# Designing a minibinder for a FeoA-like domain

A single tyrosine, the only one in the target, sits on a strand beside a helix bearing two arginines, a leucine and an aspartate. Together with the nearby loops, they form the site studied here on a ferrous iron transporter FeoA-like domain-containing protein from Bacillota.

Target sequence: MKTLEQLNIGDKMIVKNLSKESTVRRRLLDMGITPGVSLEVTGKAPFGDPIEILVRGYKLSLRKNEAESVMGE

Starting binder, 77 residues: QSFEEYENKKYLDKKLKKLIKEYKKIGKIEGLSKKDLFDVPYKNFKYMIYRQFRKKPSLKEKEKIYKYAKKFIKKNL

Predicted complex (target, then binder):
């Protein structure tokens, strides 16, 4: 089990769990980052923020704390 | 993906039904409130419309499809 933040460009993940912190969790759900969804890391800035992903056919930019809140395989 | 496909009512209804079904299941897993069972899939639909198309729909096209989706989700939850 890894966090999305630990992935490298080109890595994929099936989301299993989200952080219980309600503000971050709600934003992730709104953006379509939900349990069972597949995603791919398509970009990472040098300082690890933002992280670009492809999910549900569209791209998102995540802050480091948001990516740390997404766990999967 | 083209926005023109979303102007087809049959295609749009199918997409919205799939979204609603998925978020009902997620709502049970995540313990979403009654309000959030409506709000979350509606916000996700707006993310999809905003981000999925290389040629962005006009403001008028977005307002029309958002209004339709809002009503559809509220009715089908």
């Amino acid at each position: 089990m890894k966090t999305l933040e630990q992935l490298n460009i080109g890595d994929k993940m099936i989301v299993k769990n989200l952080s219980k912190e309600s503000t971050v969790r709600r934003r992730l759900l709104d953006m379509g980052i939900t349990p069972g969804v597949s995603l791919e890391v398509t970009g990472k800035a040098p300082f690890g923020d933002p992280i670009e992903i492809l999910v549900r056919g569209y791209k998102l930019s995540l802050r480091k704390n948001e990516a740390e809140s997404v766990m999967g395989e | 993906q083209s926005f023109e496909e979303y102007e087809n009512k049959k295609y749009l209804d199918k997409k919205l039904k799939k979204l609603i079904k998925e978020y009902k299941k997620i709502g049970k897993i995540e313990g979403l409130s009654k309000k959030d069972l409506f709000d979350v899939p509606y916000k996700n639909f707006k993310y999809m419309i905003y981000r999925q198309f290389r040629k962005k729909p006009s403001l008028k096209e977005k307002e029309k499809i958002y209004k339709y989706a809002k009503k559809f989700i509220k009715k089908n939850l």

Every structure and binding effect described here is computed, not measured.

The binder meets the site with its second and third helices. On the second, Glu22 and Glu30 form salt bridges with target Arg56 and Arg25, and Tyr23 hydrogen-bonds to the backbone of target Leu29. On the third, Asp36 and Lys43 pair with target Arg26 and Asp30, while Asn44, Met48 and Arg51 meet that tyrosine, Tyr58.

All replacements are in the binder. Each variant is built from and compared with the current lead, initially the starting design.

## 1. Positions 36 and 43

Changing Asp36 to Leu and Lys43 to Phe gives a large predicted loss. The model cannot place this variant reliably. Neither hydrophobic side chain can form the original salt bridges to target Arg26 and Asp30, a plausible cause, though the two effects cannot be separated.

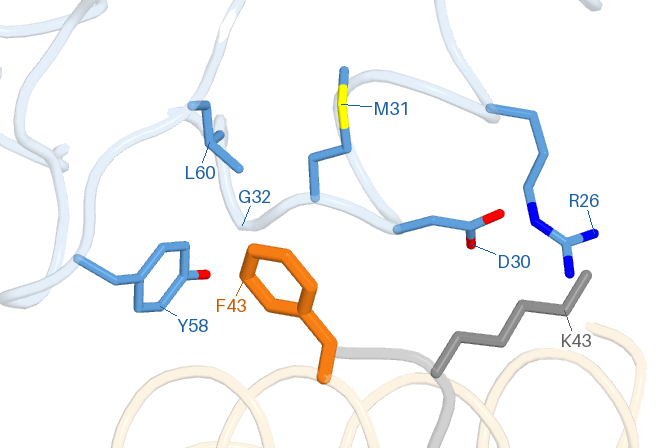
Lys43 to Phe, overlaid on the earlier pose near target Arg26 and Asp30, with the old side chain gray, the new one orange and target residues blue. Only one of the repeated predictions is pictured each time, with dashes for its possible hydrogen bonds; only those that persist from model to model count as bonds in the text.

## 2. Positions 7, 26 and 43

Glu7 to Met, Ile26 to Val and Lys43 to Asn are together predicted to be harmless but no improvement, so the lead stands. Position 7 stays off the interface, and Val26 keeps the contact with target Thr34. Asn43 trades the salt bridge to target Asp30 for a hydrogen bond, suggesting that a neutral polar group can serve here.

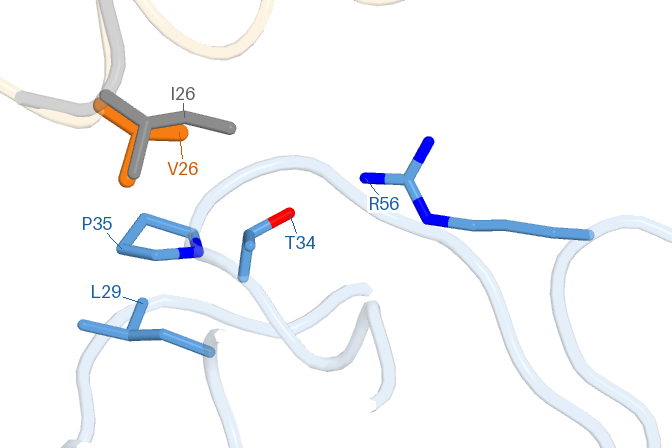
Ile26 to Val beside target Thr34 and Pro35.

## 3. Positions 26, 30 and 51

With Ile26 to Ala, Glu30 to Phe and Arg51 to Met, the variant is expected to be a stronger binder and becomes the current lead. Phe30 gives up the salt bridge to target Arg25 but lies against that residue and target Leu18, Leu29 and Pro35. Ala26 only grazes the target. Met51 keeps target Tyr58 while losing Leu60 and a hydrogen bond to the Lys59 backbone. Covering nonpolar surface with the new ring may explain the gain, but no replacement is isolated.

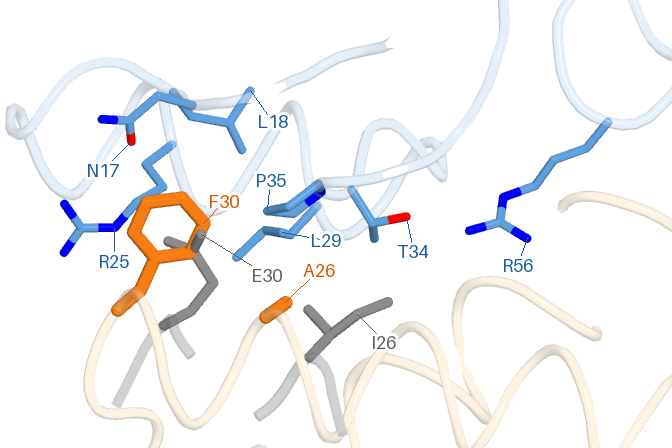
Glu30 to Phe and Ile26 to Ala, with target Leu18, Arg25, Leu29 and Pro35.

## 4. Positions 23 and 40

Tyr23 to Val with Val40 to Phe is predicted to impair binding severely and is dropped. Valine cannot make the tyrosine's hydrogen bond to the backbone of target Leu29, and it hardly reaches target Thr34. Phe40 adds contact with target Asp30, but binder Phe30 and Leu32 lose target Leu29. Both the vacated space and the added bulk may disturb the fit.

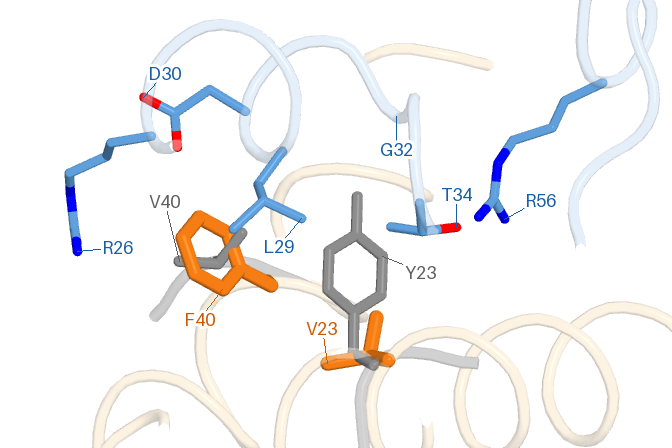
Val40 to Phe and Tyr23 to Val around target Arg26, Leu29 and Thr34.

## 5. Positions 23, 25, 43 and 44

Tyr23 to Pro, Lys25 to Ala, Lys43 to Val and Asn44 to Leu make the design far less likely to bind, by the model, and are discarded. No trustworthy pose emerges. Lys25 is marginal, but the other three make polar contacts with target Leu29, Asp30 and Tyr58 that their replacements cannot reproduce. Proline may also distort the second helix.

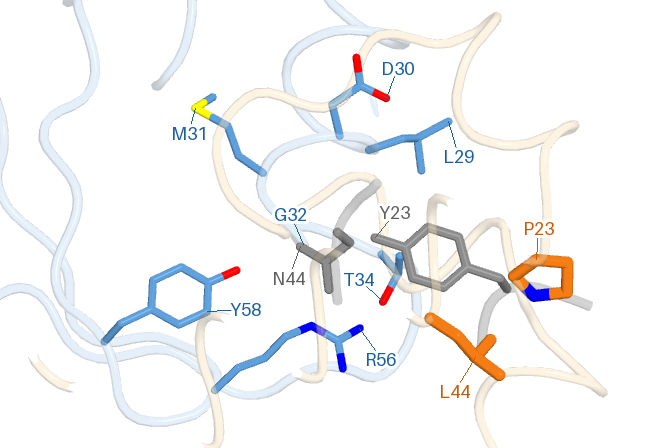
Asn44 to Leu and Tyr23 to Pro, overlaid on the earlier pose near target Leu29, Asp30 and Tyr58.

## 6. Positions 19, 40 and 43

Leu19 to Tyr, Val40 to Pro and Lys43 to Tyr bring a large predicted loss, leaving the lead in place. None of the new residues holds a steady target contact. The packing against target Arg26 and Leu29 disappears, as do the salt bridge to target Asp30 and the hydrogen bonds from binder Asn44. Proline, lacking a backbone NH, may disrupt the third helix.

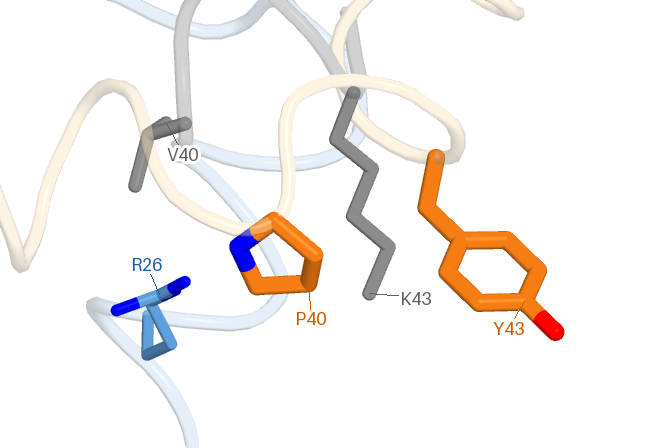
Val40 to Pro and Lys43 to Tyr with target Arg26, the old binder superimposed on the new pose.

## 7. Position 47

Tyr47 to Leu leaves predicted binding about the same and is not adopted. Leucine retains target Met31 and Tyr58 but loses Leu60, while binder Gln52 gains a hydrogen bond to the backbone of target Arg56. A smaller hydrophobic side chain appears sufficient.

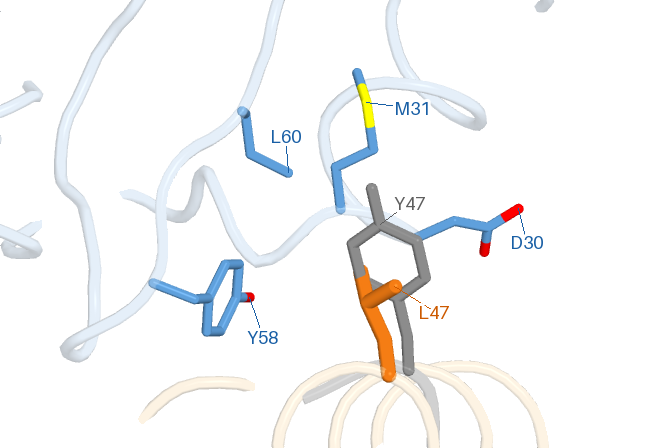
Tyr47 to Leu among target Met31, Tyr58 and Leu60.

## 8. Positions 30, 44 and 47

The variant with Phe30 to Asp, Asn44 to His and Tyr47 to Met is expected to be a much weaker binder and is set aside. Its placement is uncertain, so explanations are tentative. Aspartate cannot cover the patch around target Leu18 and Pro35 as a ring does, and histidine may not fit the asparagine's hydrogen bonds to target Asp30 and Tyr58.

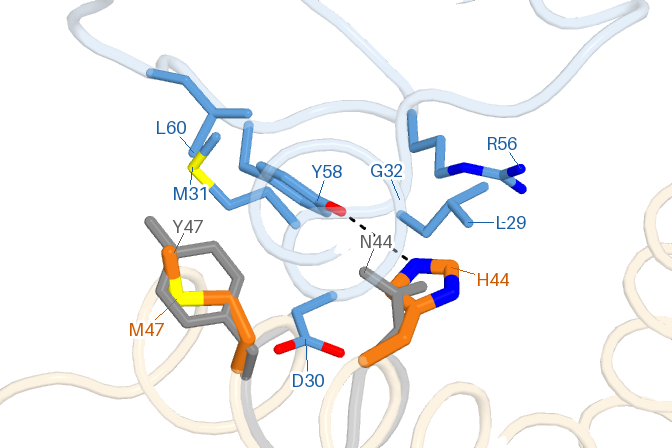
Asn44 to His and Tyr47 to Met near target Asp30, Met31 and Tyr58.

## 9. Position 51

On its own, Met51 to Tyr is predicted to be harmful, so methionine stays. Both side chains rest against target Tyr58, and the contacts do not explain the difference. A flexible chain may simply settle against that ring more easily.

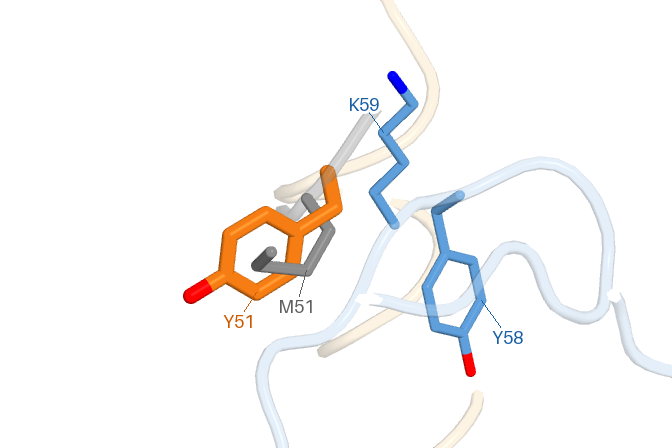
Met51 to Tyr beside target Tyr58 and Lys59.

## 10. Positions 30, 39 and 62

Phe30 to Glu, Asp39 to Glu and Lys62 to Ile yield a predicted loss and are not kept. Binder Glu30 restores the salt bridge to target Arg25 and hydrogen-bonds to the backbone of target Leu18, while binder Tyr23 loses its packing against target Leu29. Glu39 just brushes target Arg26, and position 62 makes no steady contact. The result suggests, without isolating it, that a ring suits position 30 better than a charge.

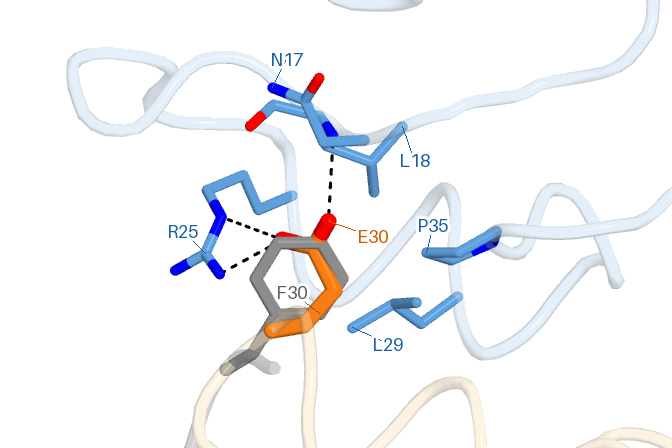
Phe30 to Glu with target Leu18, Arg25, Leu29 and Pro35.

## 11. Positions 23, 30, 43 and 52

By the model, Tyr23 to Phe, Phe30 to Asn, Lys43 to Tyr and Gln52 to Glu leave the design much less likely to bind, and the lead is unchanged. No dependable complex is obtained. The variant removes the hydroxyl that can bond to the target backbone, the ring over target Pro35 and the charge facing target Asp30. Any of these could matter.

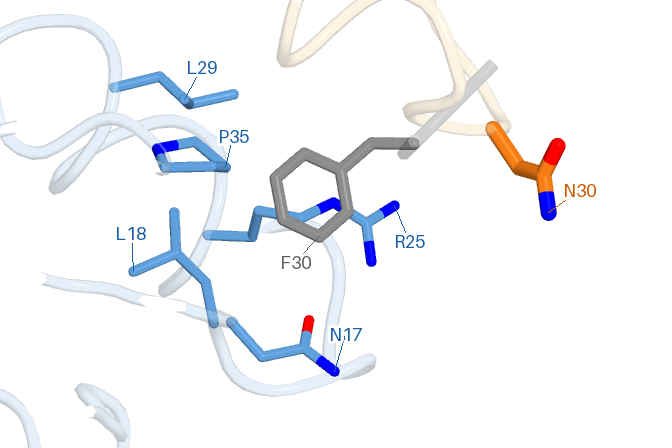
Phe30 to Asn, overlaid on the earlier pose near target Leu18, Arg25 and Pro35.

## 12. Positions 22 and 55

Glu22 to Asp with Lys55 to Asp is predicted to improve binding, and this variant becomes the current lead. The shorter Asp22 keeps the salt bridge to target Arg56 and now also nestles against it. Asp55, in a loop, has no steady target contact. The closer fit may outweigh binder Lys18 approaching the like-charged Arg56 and Phe30 losing target Leu29, though either replacement could be responsible.

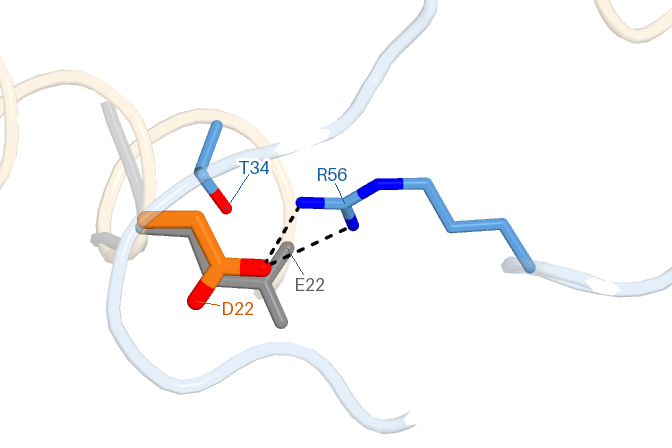
Glu22 to Asp near target Arg56 and Thr34.

## 13. Position 47

Tyr47 to Leu, made in this newer lead, is predicted to be helpful and is carried forward. Here the tyrosine contacts only target Tyr58, whereas leucine contacts target Met31, a natural aliphatic partner. The same replacement is neutral in variant 7, so its value seems to depend on the surrounding design.

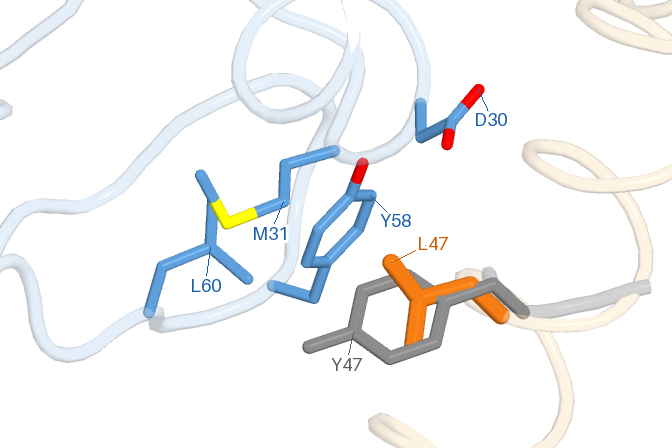
Tyr47 to Leu near target Met31 and Tyr58.

## 14. Positions 36 and 52

Asp36 to Ser and Gln52 to Trp cause a large predicted loss and are rejected. The model finds no convincing arrangement. Serine cannot supply the salt bridge to target Arg26, and tryptophan may be too bulky where glutamine only skims target Arg56, Gly57 and Tyr58.

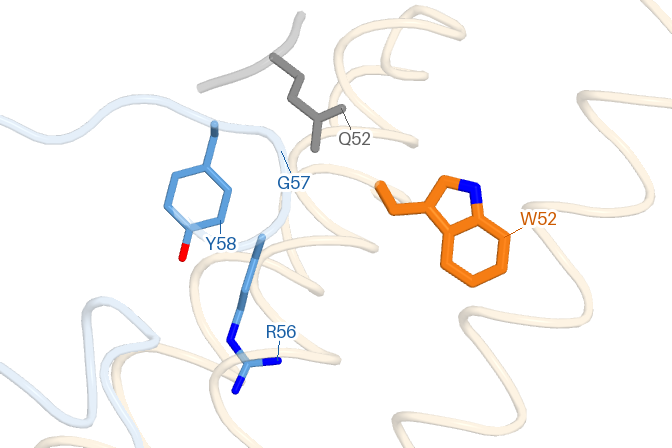
Gln52 to Trp, overlaid on the earlier pose beside target Arg56, Gly57 and Tyr58.

## 15. Positions 27, 41, 52 and 62

Gly27 to Ala, Pro41 to Leu, Gln52 to Leu and Lys62 to Arg produce a predicted gain and form the new lead. Only Leu52 steadily touches the target, turning a glancing contact into packing against Gly57 and Tyr58. Binder Leu32 loses target Leu29. Replacing glycine and proline may also steady the binder's helices, so the credit cannot be assigned.

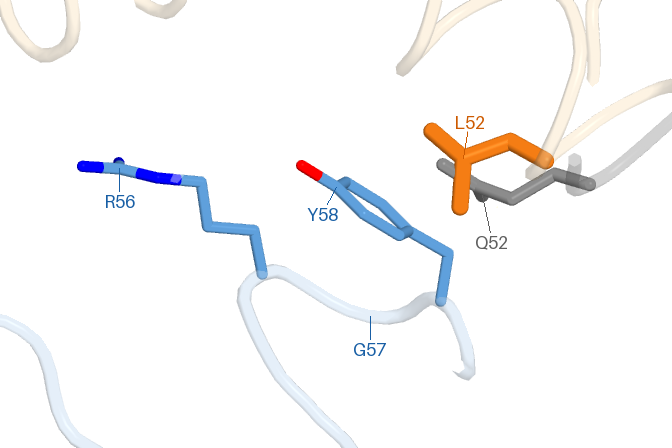
Gln52 to Leu beside target Gly57 and Tyr58.

## 16. Position 30

Phe30 to Tyr is predicted to make little difference, and phenylalanine stays. The ring keeps target Leu18, Arg25 and Pro35 and adds hydrogen bonds to target Asn17 and the Leu18 backbone. These may merely repay the cost of taking the hydroxyl out of water.

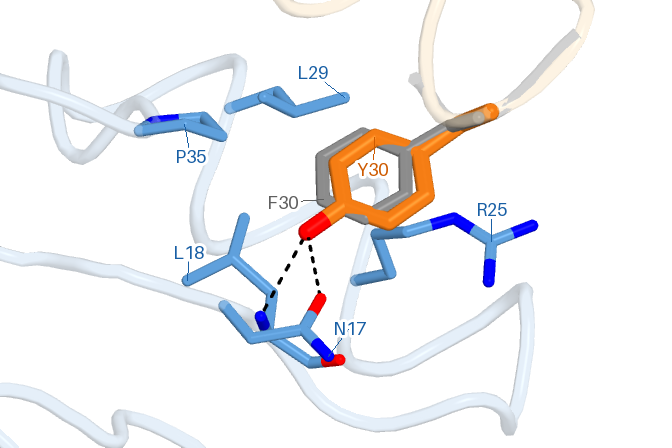
Phe30 to Tyr with target Asn17, Leu18, Arg25 and Pro35.

## 17. Positions 19, 22, 43 and 52

With Leu19 to Val, Asp22 to Glu, Lys43 to Arg and Leu52 to Val, the variant is expected to be a weaker binder and is not kept. Both salt bridges survive, but Arg43 lies near the like-charged target Arg26. The shorter valines largely withdraw from target Arg56 and Gly57, and binder Tyr23 and Asn44 each lose a hydrogen bond to the target backbone. Several small setbacks may add up.

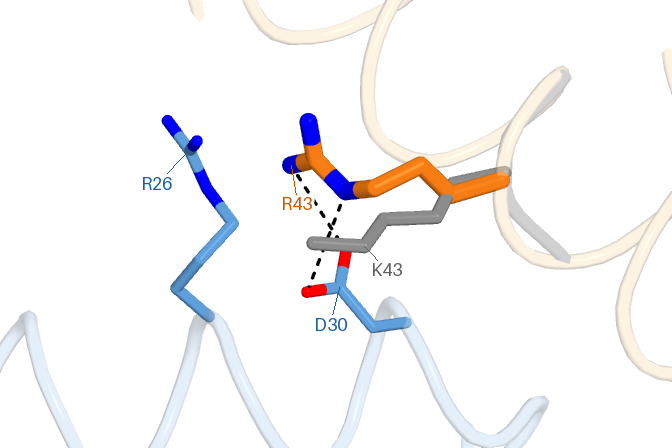
Lys43 to Arg near target Arg26 and Asp30.

## What the target wants from a binder

The best design is variant 15, which also carries the replacements of variants 3, 12 and 13. Its interface is modelled with confidence, and it is expected to be a far stronger binder than the start.

Final binder: QSFEEYENKKYLDKKLKKLIKDYKKAAKIFGLSKKDLFDVLYKNFKLMIYMLFRDKPSLKEREKIYKYAKKFIKKNL

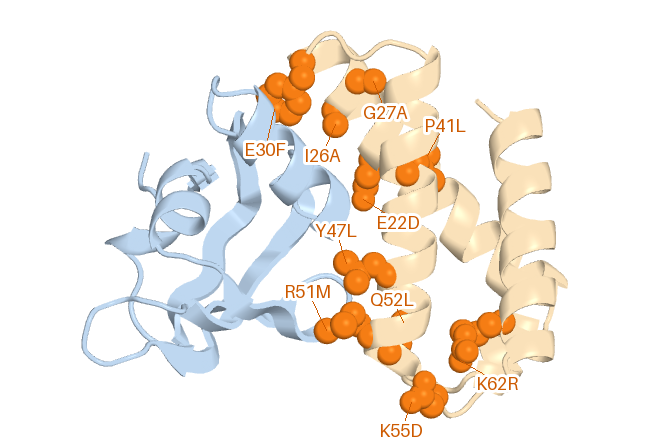
The final complex, with the target pale blue, the binder pale orange and side chains that differ from the start as orange spheres.

The predictions favor a polar core of contacts flanked by hydrophobic packing. On the binder's second helix, they favor Asp22 against target Arg56, Tyr23 bonding to the backbone of target Leu29 and Gly32, and an aromatic ring at position 30 over target Leu18, Arg25 and Pro35.

On the third helix, they favor Asp36 opposite target Arg26, a compact Val40, lysine or perhaps asparagine at 43 facing target Asp30, and Asn44 bonding to the target backbone and Tyr58. Beyond these, aliphatic side chains suit the site: Leu47 on target Met31, and Met48, Met51 and Leu52 around target Tyr58.

The clearest single replacement to avoid is tyrosine at 51. The other cautions come from combined changes: losing Tyr23, Asp36 or Asn44, removing the ring at 30, placing hydrophobic or aromatic residues at 43 or tryptophan at 52, and introducing proline into the contacting helices.